Interviewer: The target is a Streptococcus bacteriocin of the lactococcin 972 family: MKKSIKKIITTSLLALTLAGAGGSIVSAATVWYKGTAVYWDYGRTAGLWSYSNVQSSVYEHSATANGAFSGWESPGVEARVSKFIGTGTAECYWNCR

The starting antibody Fv, with heavy (H:) and light (L:) chains each numbered sequentially, is: VH: EVQLVQSGAEVKKPGSSVKVSCKASGGTFSDSAFSWVRQAPGQGLEWMGGIVPDPGTTNYAQKFQGRVTITADESTSTAYMELSSLRSEDTAVYYCARGVGDDDDEDPPSWGQGTLVTVSS VL: NFMLTQPHSVSESPGKTVTISCTRSSGKGKGQPYYWYQQRPGSAPTTVIYRNDERPSGVPDRFSGSIDSSSNSASLTISGLKTEDEADYYCQSEDVFTNLHVFGGGTKLTVL

Here is the predicted structure of the unmutated complex.
Amino acid sequence: MKKSIKKIITTSLLALTLAGAGGSIVSAATVWYKGTAVYWDYGRTAGLWSYSNVQSSVYEHSATANGAFSGWESPGVEARVSKFIGTGTAECYWNCR
Amino acid sequence: EVQLVQSGAEVKKPGSSVKVSCKASGGTFSDSAFSWVRQAPGQGLEWMGGIVPDPGTTNYAQKFQGRVTITADESTSTAYMELSSLRSEDTAVYYCARGVGDDDDEDPPSWGQGTLVTVSS
Amino acid sequence: NFMLTQPHSVSESPGKTVTISCTRSSGKGKGQPYYWYQQRPGSAPTTVIYRNDERPSGVPDRFSGSIDSSSNSASLTISGLKTEDEADYYCQSEDVFTNLHVFGGGTKLTVL
Repeated sequence: MKKSIKKIITTSLLALTLAGAGGSIVSAATVWYKGTAVYWDYGRTAGLWSYSNVQSSVYEHSATANGAFSGWESPGVEARVSKFIGTGTAECYWNCR
Repeated sequence: EVQLVQSGAEVKKPGSSVKVSCKASGGTFSDSAFSWVRQAPGQGLEWMGGIVPDPGTTNYAQKFQGRVTITADESTSTAYMELSSLRSEDTAVYYCARGVGDDDDEDPPSWGQGTLVTVSS
Repeated sequence: NFMLTQPHSVSESPGKTVTISCTRSSGKGKGQPYYWYQQRPGSAPTTVIYRNDERPSGVPDRFSGSIDSSSNSASLTISGLKTEDEADYYCQSEDVFTNLHVFGGGTKLTVL
């Protein structure tokens, strides 16, 4: 079987503390797909939105935030998505193929 | 663990070309990214360029753009670096290095043993 | 293009801790990966830290890597110094958007 499925990497950036209303939790990471670095900027902005931004210079890539899906982007084109979550937990994902 | 074995030392004349090989054993070649790094006598490490064999993407340091060609042959698990228009300042040890795996995989970059290329008239 | 600046040399006594810095000239941003290599005379480099702070199997846990985004830098820390740690140390980073890589100039560590 040709490997056409993505590695599933599940990383949640947990919710902003409610006591600090309006804060943001922002993370940037380098993640790796087949030995190549992949840019992943994810978090919670303005206290109420999750977001996921992904970019690979080599592979098609995608971003997901709380079920919202960016679509697959070509190498060098940033995949971006955000989702209104209110007080919910930010669940952000990246993928390559 | 992945092992990288490079071709033997070479003596070259100015103006010629050299092609150094790097054979990977162990692991999956197509899950790798390869870099070529050189070190002139008494000097530091200098990145020349790299290749991702699948899908074949190459990238070169600006200093070497136009003189270096990096290729890979998946059927033999071998990466190659060819440097043309050699000059005496290209005398160096040339290393290949390999990064493998996805975010949660275990393999650090591994290094070949180095290939001495001497450019003299 | 960017540069990585390391101190040319550092020294410290056995049992002590040393930190080697690696400062990036430009390309500020989250998620820029750093790597650290050890090279003894006459030998190929070996990886002591990869992917910012991960240690290969066989590298003692007294080696650690860290990143400071505010100063746009990475650090290699070696605690409990041993004479066998005497070597040249190089940092490497990349621009994840262009896949271009750069090495620092190297740091000679002397253990007195």

All structures and binding effects here are computed, not measured.

Would L:arginine 51 to isoleucine strengthen the binder's grip on the target?

Designer: No, the predicted grip is far weaker. L:Arg51, in CDR-L2, lies against target Trp32, and with isoleucine no reliable bound arrangement emerges. A long, charged side chain may cover the indole ring in a way a short, branched one cannot. Arginine stays.

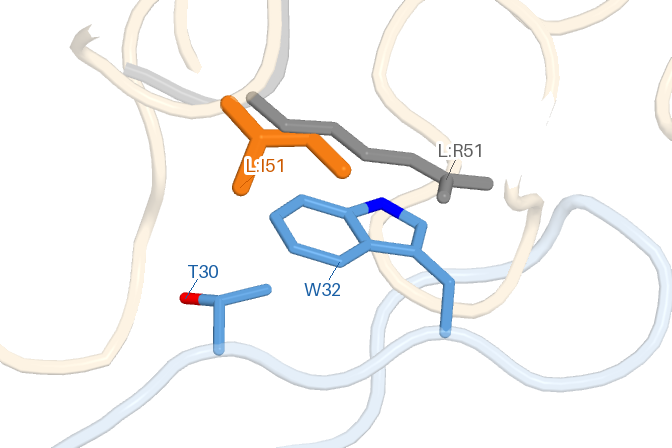
L:arginine 51 to isoleucine, overlaid on the earlier pose, with the old side chain gray, the new one orange, and target Thr30 and Trp32 blue. These views use one predicted model apiece and draw its polar contacts as dashes; a bond that most other predictions lack is treated as absent in the text.

Interviewer: With L:tyrosine 35 to methionine and L:phenylalanine 97 to leucine, does the binder become less sticky?

Designer: Yes, much less sticky in the prediction, so neither is kept. L:Tyr35 in CDR-L1 hydrogen-bonds to target Trp32, while L:Phe97 in CDR-L3 rests on target Tyr39 and Gln55. The variant cannot be placed with confidence. It gives up a hydroxyl and two aromatic rings, and either mutation could be responsible.

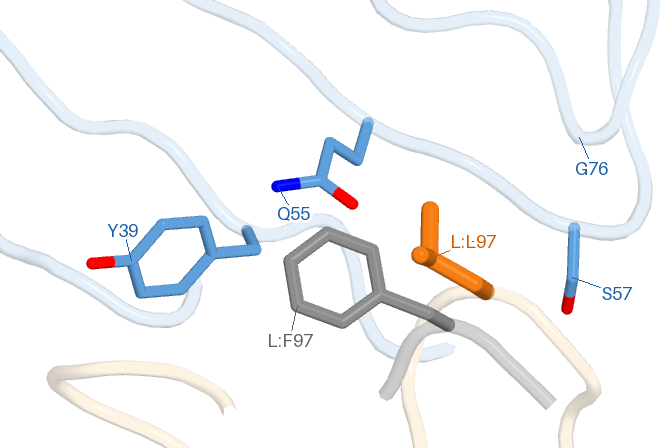
L:phenylalanine 97 to leucine, with target Tyr39, Gln55 and Ser57.

Interviewer: How do H:aspartate 103 to serine and L:phenylalanine 97 to leucine together affect the bound state?

Designer: The modelled bound state is destabilised, and both are dropped. H:Asp103 in CDR-H3 touches target Val31 and pairs its backbone with that of target Trp32. Serine could in principle keep that pairing, but the variant's placement is uncertain. Leucine features in both this loss and the previous one, which makes it suspect without isolating it.

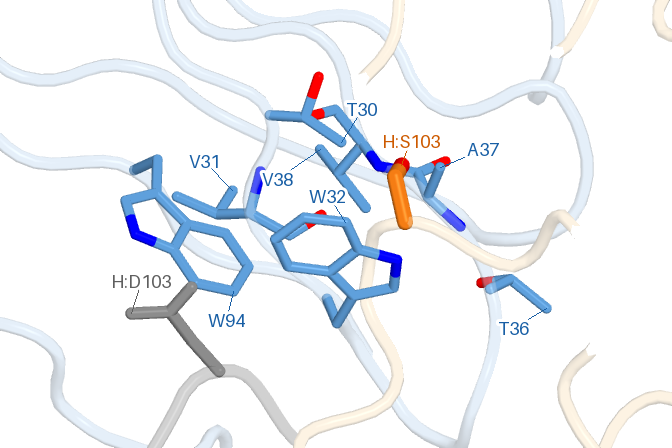
H:aspartate 103 to serine, overlaid on the earlier pose, with target residues including Val31 and Trp32.

Interviewer: Does the variant with H:aspartate 54 to tryptophan and L:glutamate 94 to phenylalanine outperform the best design so far?

Designer: No, it is predicted to underperform badly, so the starting design stands. H:Asp54 in CDR-H2 has a backbone hydrogen bond with target Tyr59, and L:Glu94 in CDR-L3 only grazes target Ala37. Two bulky rings may crowd the interface or distort the loops, but there is no dependable pose to show this.

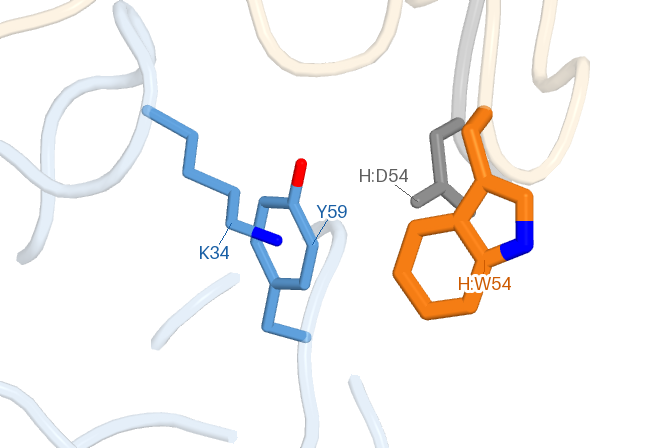
H:aspartate 54 to tryptophan, overlaid on the earlier pose, with target Lys34 and Tyr59.

Interviewer: Should H:alanine 33 to threonine and H:aspartate 107 to asparagine go into affinity maturation?

Designer: Yes, they seem to boost predicted binding, and this becomes the best design so far. In CDR-H1, H:Ala33 merely brushes target Lys34, Gly35 and Thr36, whereas the larger threonine settles against Gly35 and Thr36. Neither H:Asp107 nor its replacement in CDR-H3 holds a lasting target contact. Closer packing is a plausible cause, though removing a negative charge could also matter.

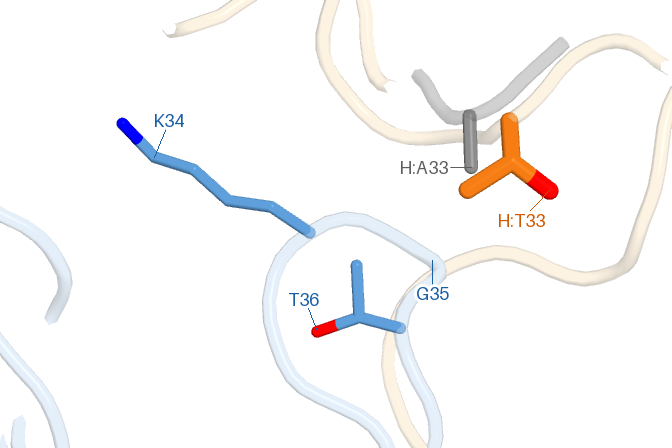
H:alanine 33 to threonine, with target Lys34, Gly35 and Thr36.

Interviewer: Would H:threonine 33 to glutamine with L:phenylalanine 97 to tyrosine tighten the grip?

Designer: No, the computed grip weakens, and neither is adopted. Glutamine may be too long for threonine's place beside target Gly35 and Thr36, and tyrosine adds a hydroxyl where phenylalanine meets target Tyr39 and Gln55. The new contacts are uncertain, and the two effects cannot be separated.

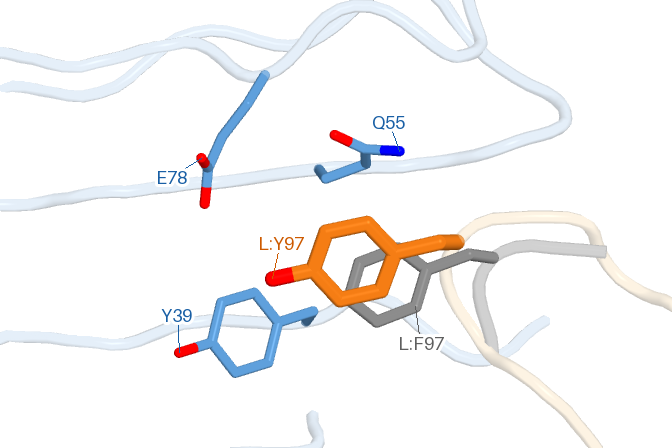
L:phenylalanine 97 to tyrosine, with target Tyr39, Gln55 and Glu78.

Interviewer: With H:aspartate 54 to asparagine, does the binder become less sticky?

Designer: No, it is predicted to be about equally sticky. In the best design so far, H:Asp54 forms a salt bridge with target Lys34 alongside the backbone hydrogen bond with Tyr59. Asparagine keeps only the hydrogen bond, and H:Asp102 also loses its packing against target Tyr33. The salt bridge therefore looks dispensable, but with nothing gained, aspartate stays.

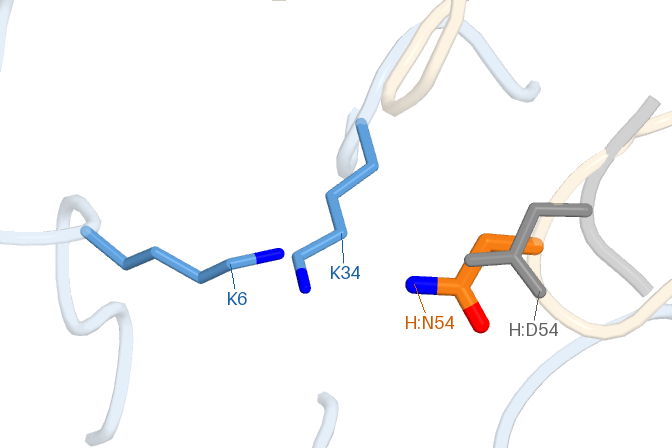
H:aspartate 54 to asparagine, with target Lys6 and Lys34.

Interviewer: How would you characterise the impact of H:glycine 101 to alanine and L:lysine 28 to isoleucine on the bound state?

Designer: Its predicted stability is essentially unaltered, and neither is carried forward. In this design H:Gly101 in CDR-H3 only skims target Trp32 and Gly35, and alanine makes no persistent contact. Neither L:Lys28 in CDR-L1 nor its replacement engages the target steadily, so there seems little to lose or gain.

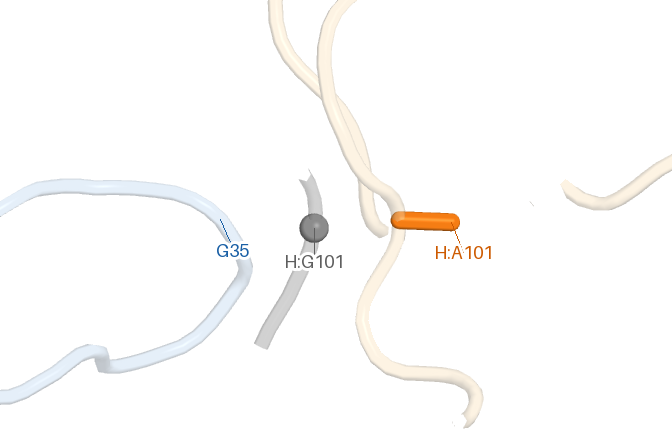
H:glycine 101 to alanine, with target Gly35.

Interviewer: Is it correct that H:threonine 28 to serine with H:threonine 33 to serine outperforms the best design so far?

Designer: No, predicted performance is on par, so both threonines remain. H:Thr28 in CDR-H1 has no stable target contact, nor does serine there. H:Ser33 trades threonine's packing against target Gly35 and Thr36 for a hydrogen bond to the Gly35 backbone, which may offset the missing methyl group.

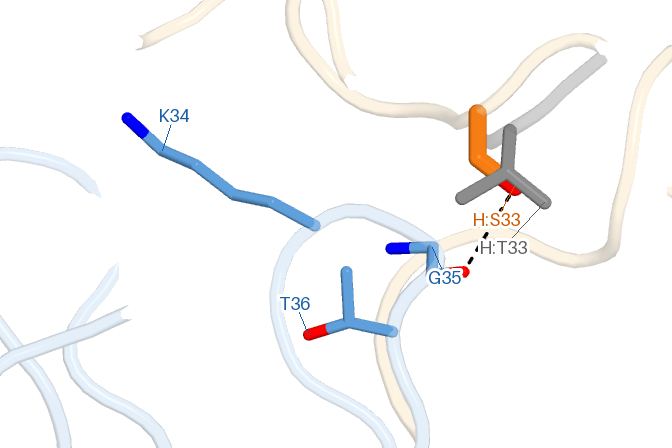
H:threonine 33 to serine, with target Lys34, Gly35 and Thr36.

Interviewer: Does H:aspartate 54 to lysine belong in affinity maturation?

Designer: No, it seems to undermine predicted binding and leaves no trustworthy pose. It puts a positive charge where aspartate pairs with target Lys34. Since neutral asparagine is tolerated, repulsion or lysine's extra length is a likelier cause than the lost salt bridge alone.

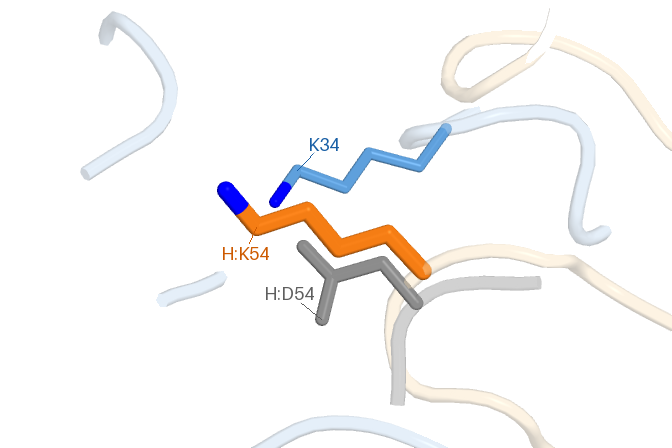
H:aspartate 54 to lysine, overlaid on the earlier pose, with target Lys34.

Interviewer: Would L:arginine 51 to glutamine and L:asparagine 99 to leucine strengthen the grip?

Designer: No, the modelled grip is weaker, so both are discarded. Glutamine still lies against target Trp32. In CDR-L3, leucine replaces a hydrogen bond to target Ser57 with packing against Ser57 and Val58. The binder shifts, and L:Val96 and L:Phe97 gain backbone hydrogen bonds with target Ser57. Those gains apparently fail to compensate, and the contacts do not reveal which mutation is costly.

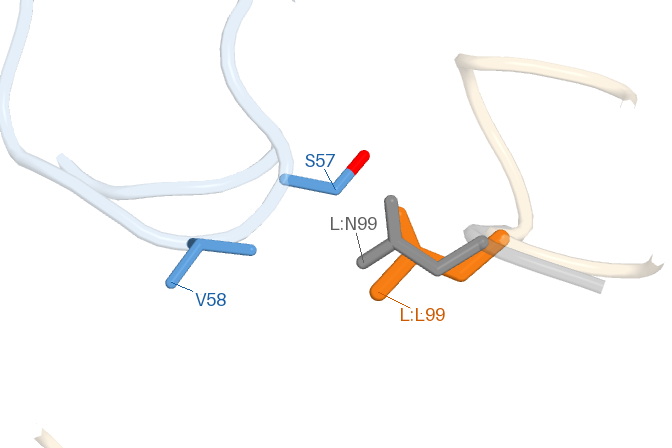
L:asparagine 99 to leucine, with target Ser57 and Val58.

Interviewer: With H:threonine 33 to serine and H:glycine 99 to lysine, is the binder less sticky?

Designer: No, it is predicted to be stickier, and it becomes the best design so far. H:Ser33 keeps the packing against target Gly35, though not Thr36. In CDR-H3, H:Lys99 now reaches target Gly35, where glycine had no lasting contact. H:Gly101 gains backbone-to-backbone hydrogen bonds with target Lys34 and Gly35, and H:Asp103 settles against target Trp32. Because H:Ser33 brings no gain in its earlier pairing, lysine may be what seats the loop better, but it is never tested alone.

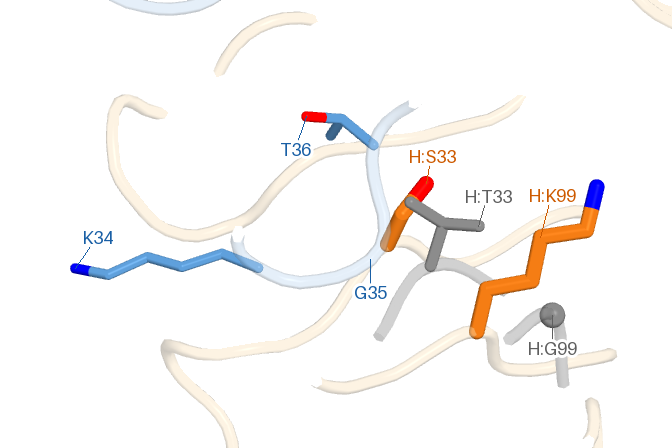
H:threonine 33 to serine and H:glycine 99 to lysine, with target Lys34, Gly35 and Thr36.

Interviewer: What do H:serine 32 to asparagine and L:tyrosine 35 to leucine do to the bound state?

Designer: They strongly destabilise it in the prediction, and neither is retained. No convincing pose remains. H:Ser32 in CDR-H1 hardly reaches target Lys34, whereas L:Tyr35 makes a hydrogen bond to target Trp32 that leucine's side chain cannot. Both variants lacking this tyrosine fare very poorly, which suggests it matters, although each carries a second mutation.

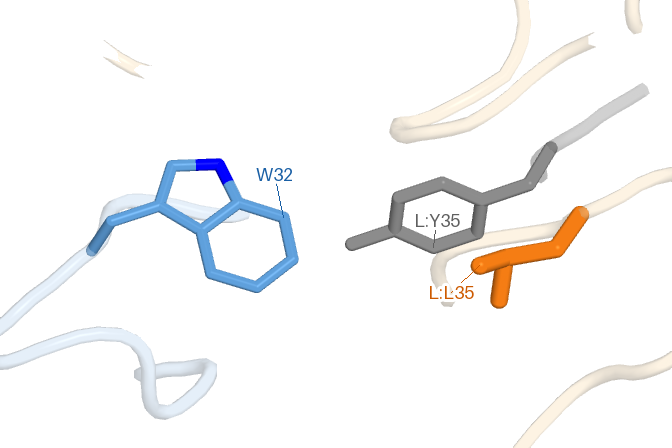
L:tyrosine 35 to leucine, with target Trp32.

Interviewer: Is it correct that H:glutamate 106 to tyrosine outperforms the best design so far?

Designer: Correct, its predicted binding is stronger, and it is carried forward. H:Glu106 in CDR-H3 has no settled target contact, but tyrosine lies against target Trp32 and Gly35. The salt bridge between H:Asp54 and target Lys34 also returns. The broad aromatic ring probably suits an indole and an exposed glycine backbone better than a carboxylate that prefers water.

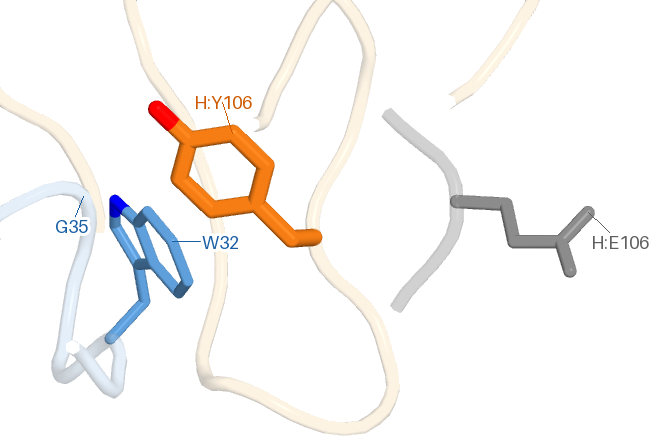
H:glutamate 106 to tyrosine, with the old binder overlaid on the new pose beside target Trp32 and Gly35.

Interviewer: Should L:arginine 51 to valine go into affinity maturation?

Designer: No, it seems to undermine predicted binding severely. Valine still touches target Trp32, but L:Tyr35 loses its hydrogen bond to that residue. H:Val52 also leaves target Tyr59, and H:Ser33 swaps packing against target Gly35 for a hydrogen bond to its backbone. Together with the isoleucine and glutamine variants, this suggests that merely touching Trp32 is insufficient, and that arginine's reach or charge matters.

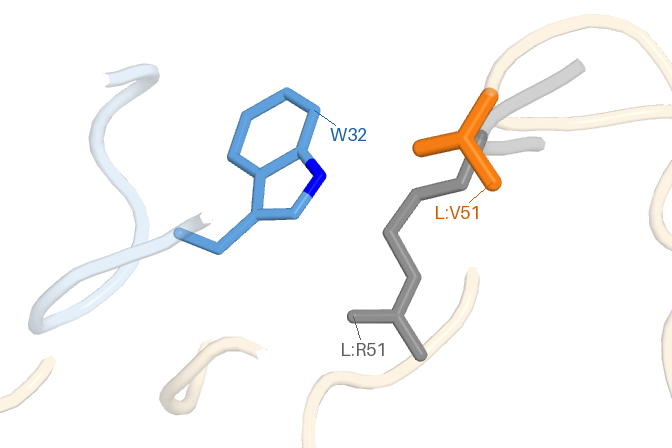
L:arginine 51 to valine, with target Trp32.

Interviewer: Would H:glycine 101 to arginine and L:valine 96 to isoleucine strengthen the grip?

Designer: No, the expected grip is far weaker, and both are rejected. H:Gly101 pairs with the backbone of target Lys34 and Gly35, while L:Val96 in CDR-L3 sits against target Ala37 and Tyr39. The variant has no reliable placement. Arginine may be too bulky where the earlier alanine is tolerated, but isoleucine's extra carbon could also cause crowding.

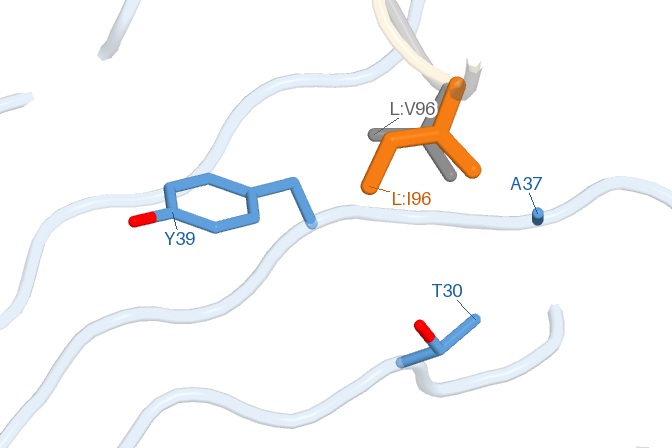
L:valine 96 to isoleucine, with target Thr30, Ala37 and Tyr39.

Interviewer: Which design comes out best overall?

Designer: The one combining H:alanine 33 to serine, H:glycine 99 to lysine, H:glutamate 106 to tyrosine and H:aspartate 107 to asparagine, with the light chain unchanged. It is predicted to bind far better than the starting design, with moderate confidence in the modelled interface.

Its sequence is: VH: EVQLVQSGAEVKKPGSSVKVSCKASGGTFSDSSFSWVRQAPGQGLEWMGGIVPDPGTTNYAQKFQGRVTITADESTSTAYMELSSLRSEDTAVYYCARKVGDDDDYNPPSWGQGTLVTVSS VL: NFMLTQPHSVSESPGKTVTISCTRSSGKGKGQPYYWYQQRPGSAPTTVIYRNDERPSGVPDRFSGSIDSSSNSASLTISGLKTEDEADYYCQSEDVFTNLHVFGGGTKLTVL

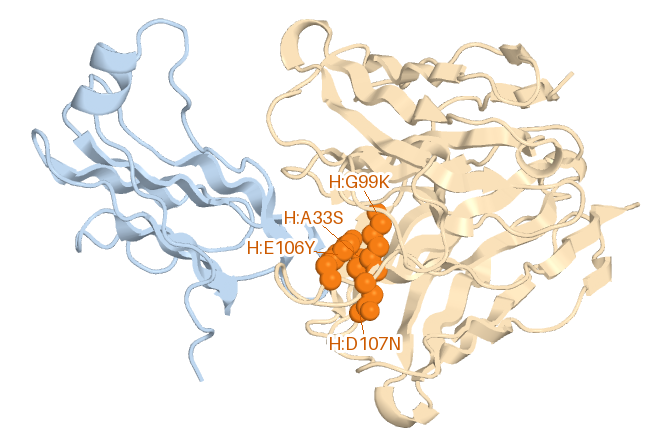
The whole final complex, with the target pale blue, the binder pale orange and the side chains that differ from the start as orange spheres.

Interviewer: What does this target want from a binder?

Designer: The predictions favor surrounding target Trp32 with the long, positive L:Arg51, the hydrogen-bonding L:Tyr35, and the rings of L:Pro33 and H:Tyr106. They also favor a close fit along the target backbone, with H:Asp103 pairing with Trp32 and the small H:Gly101 with Lys34 and Gly35. The compact H:Ser33 and the longer H:Lys99 add packing against target Gly35.

Elsewhere, hydrophobic L:Val96 and aromatic L:Phe97 cover target Tyr39, while H:Val52 and H:Pro55 cover target Val58 and Tyr59. Near target Lys34, H:Asp54 or H:Asn54 serves about equally well.

The predictions argue most clearly against short, branched replacements for L:Arg51 and against lysine in place of H:Asp54. More tentatively, because those mutations come in pairs, they discourage replacing L:Tyr35 or L:Phe97, or putting much larger side chains in place of H:Ser33, H:Asp54 or H:Gly101.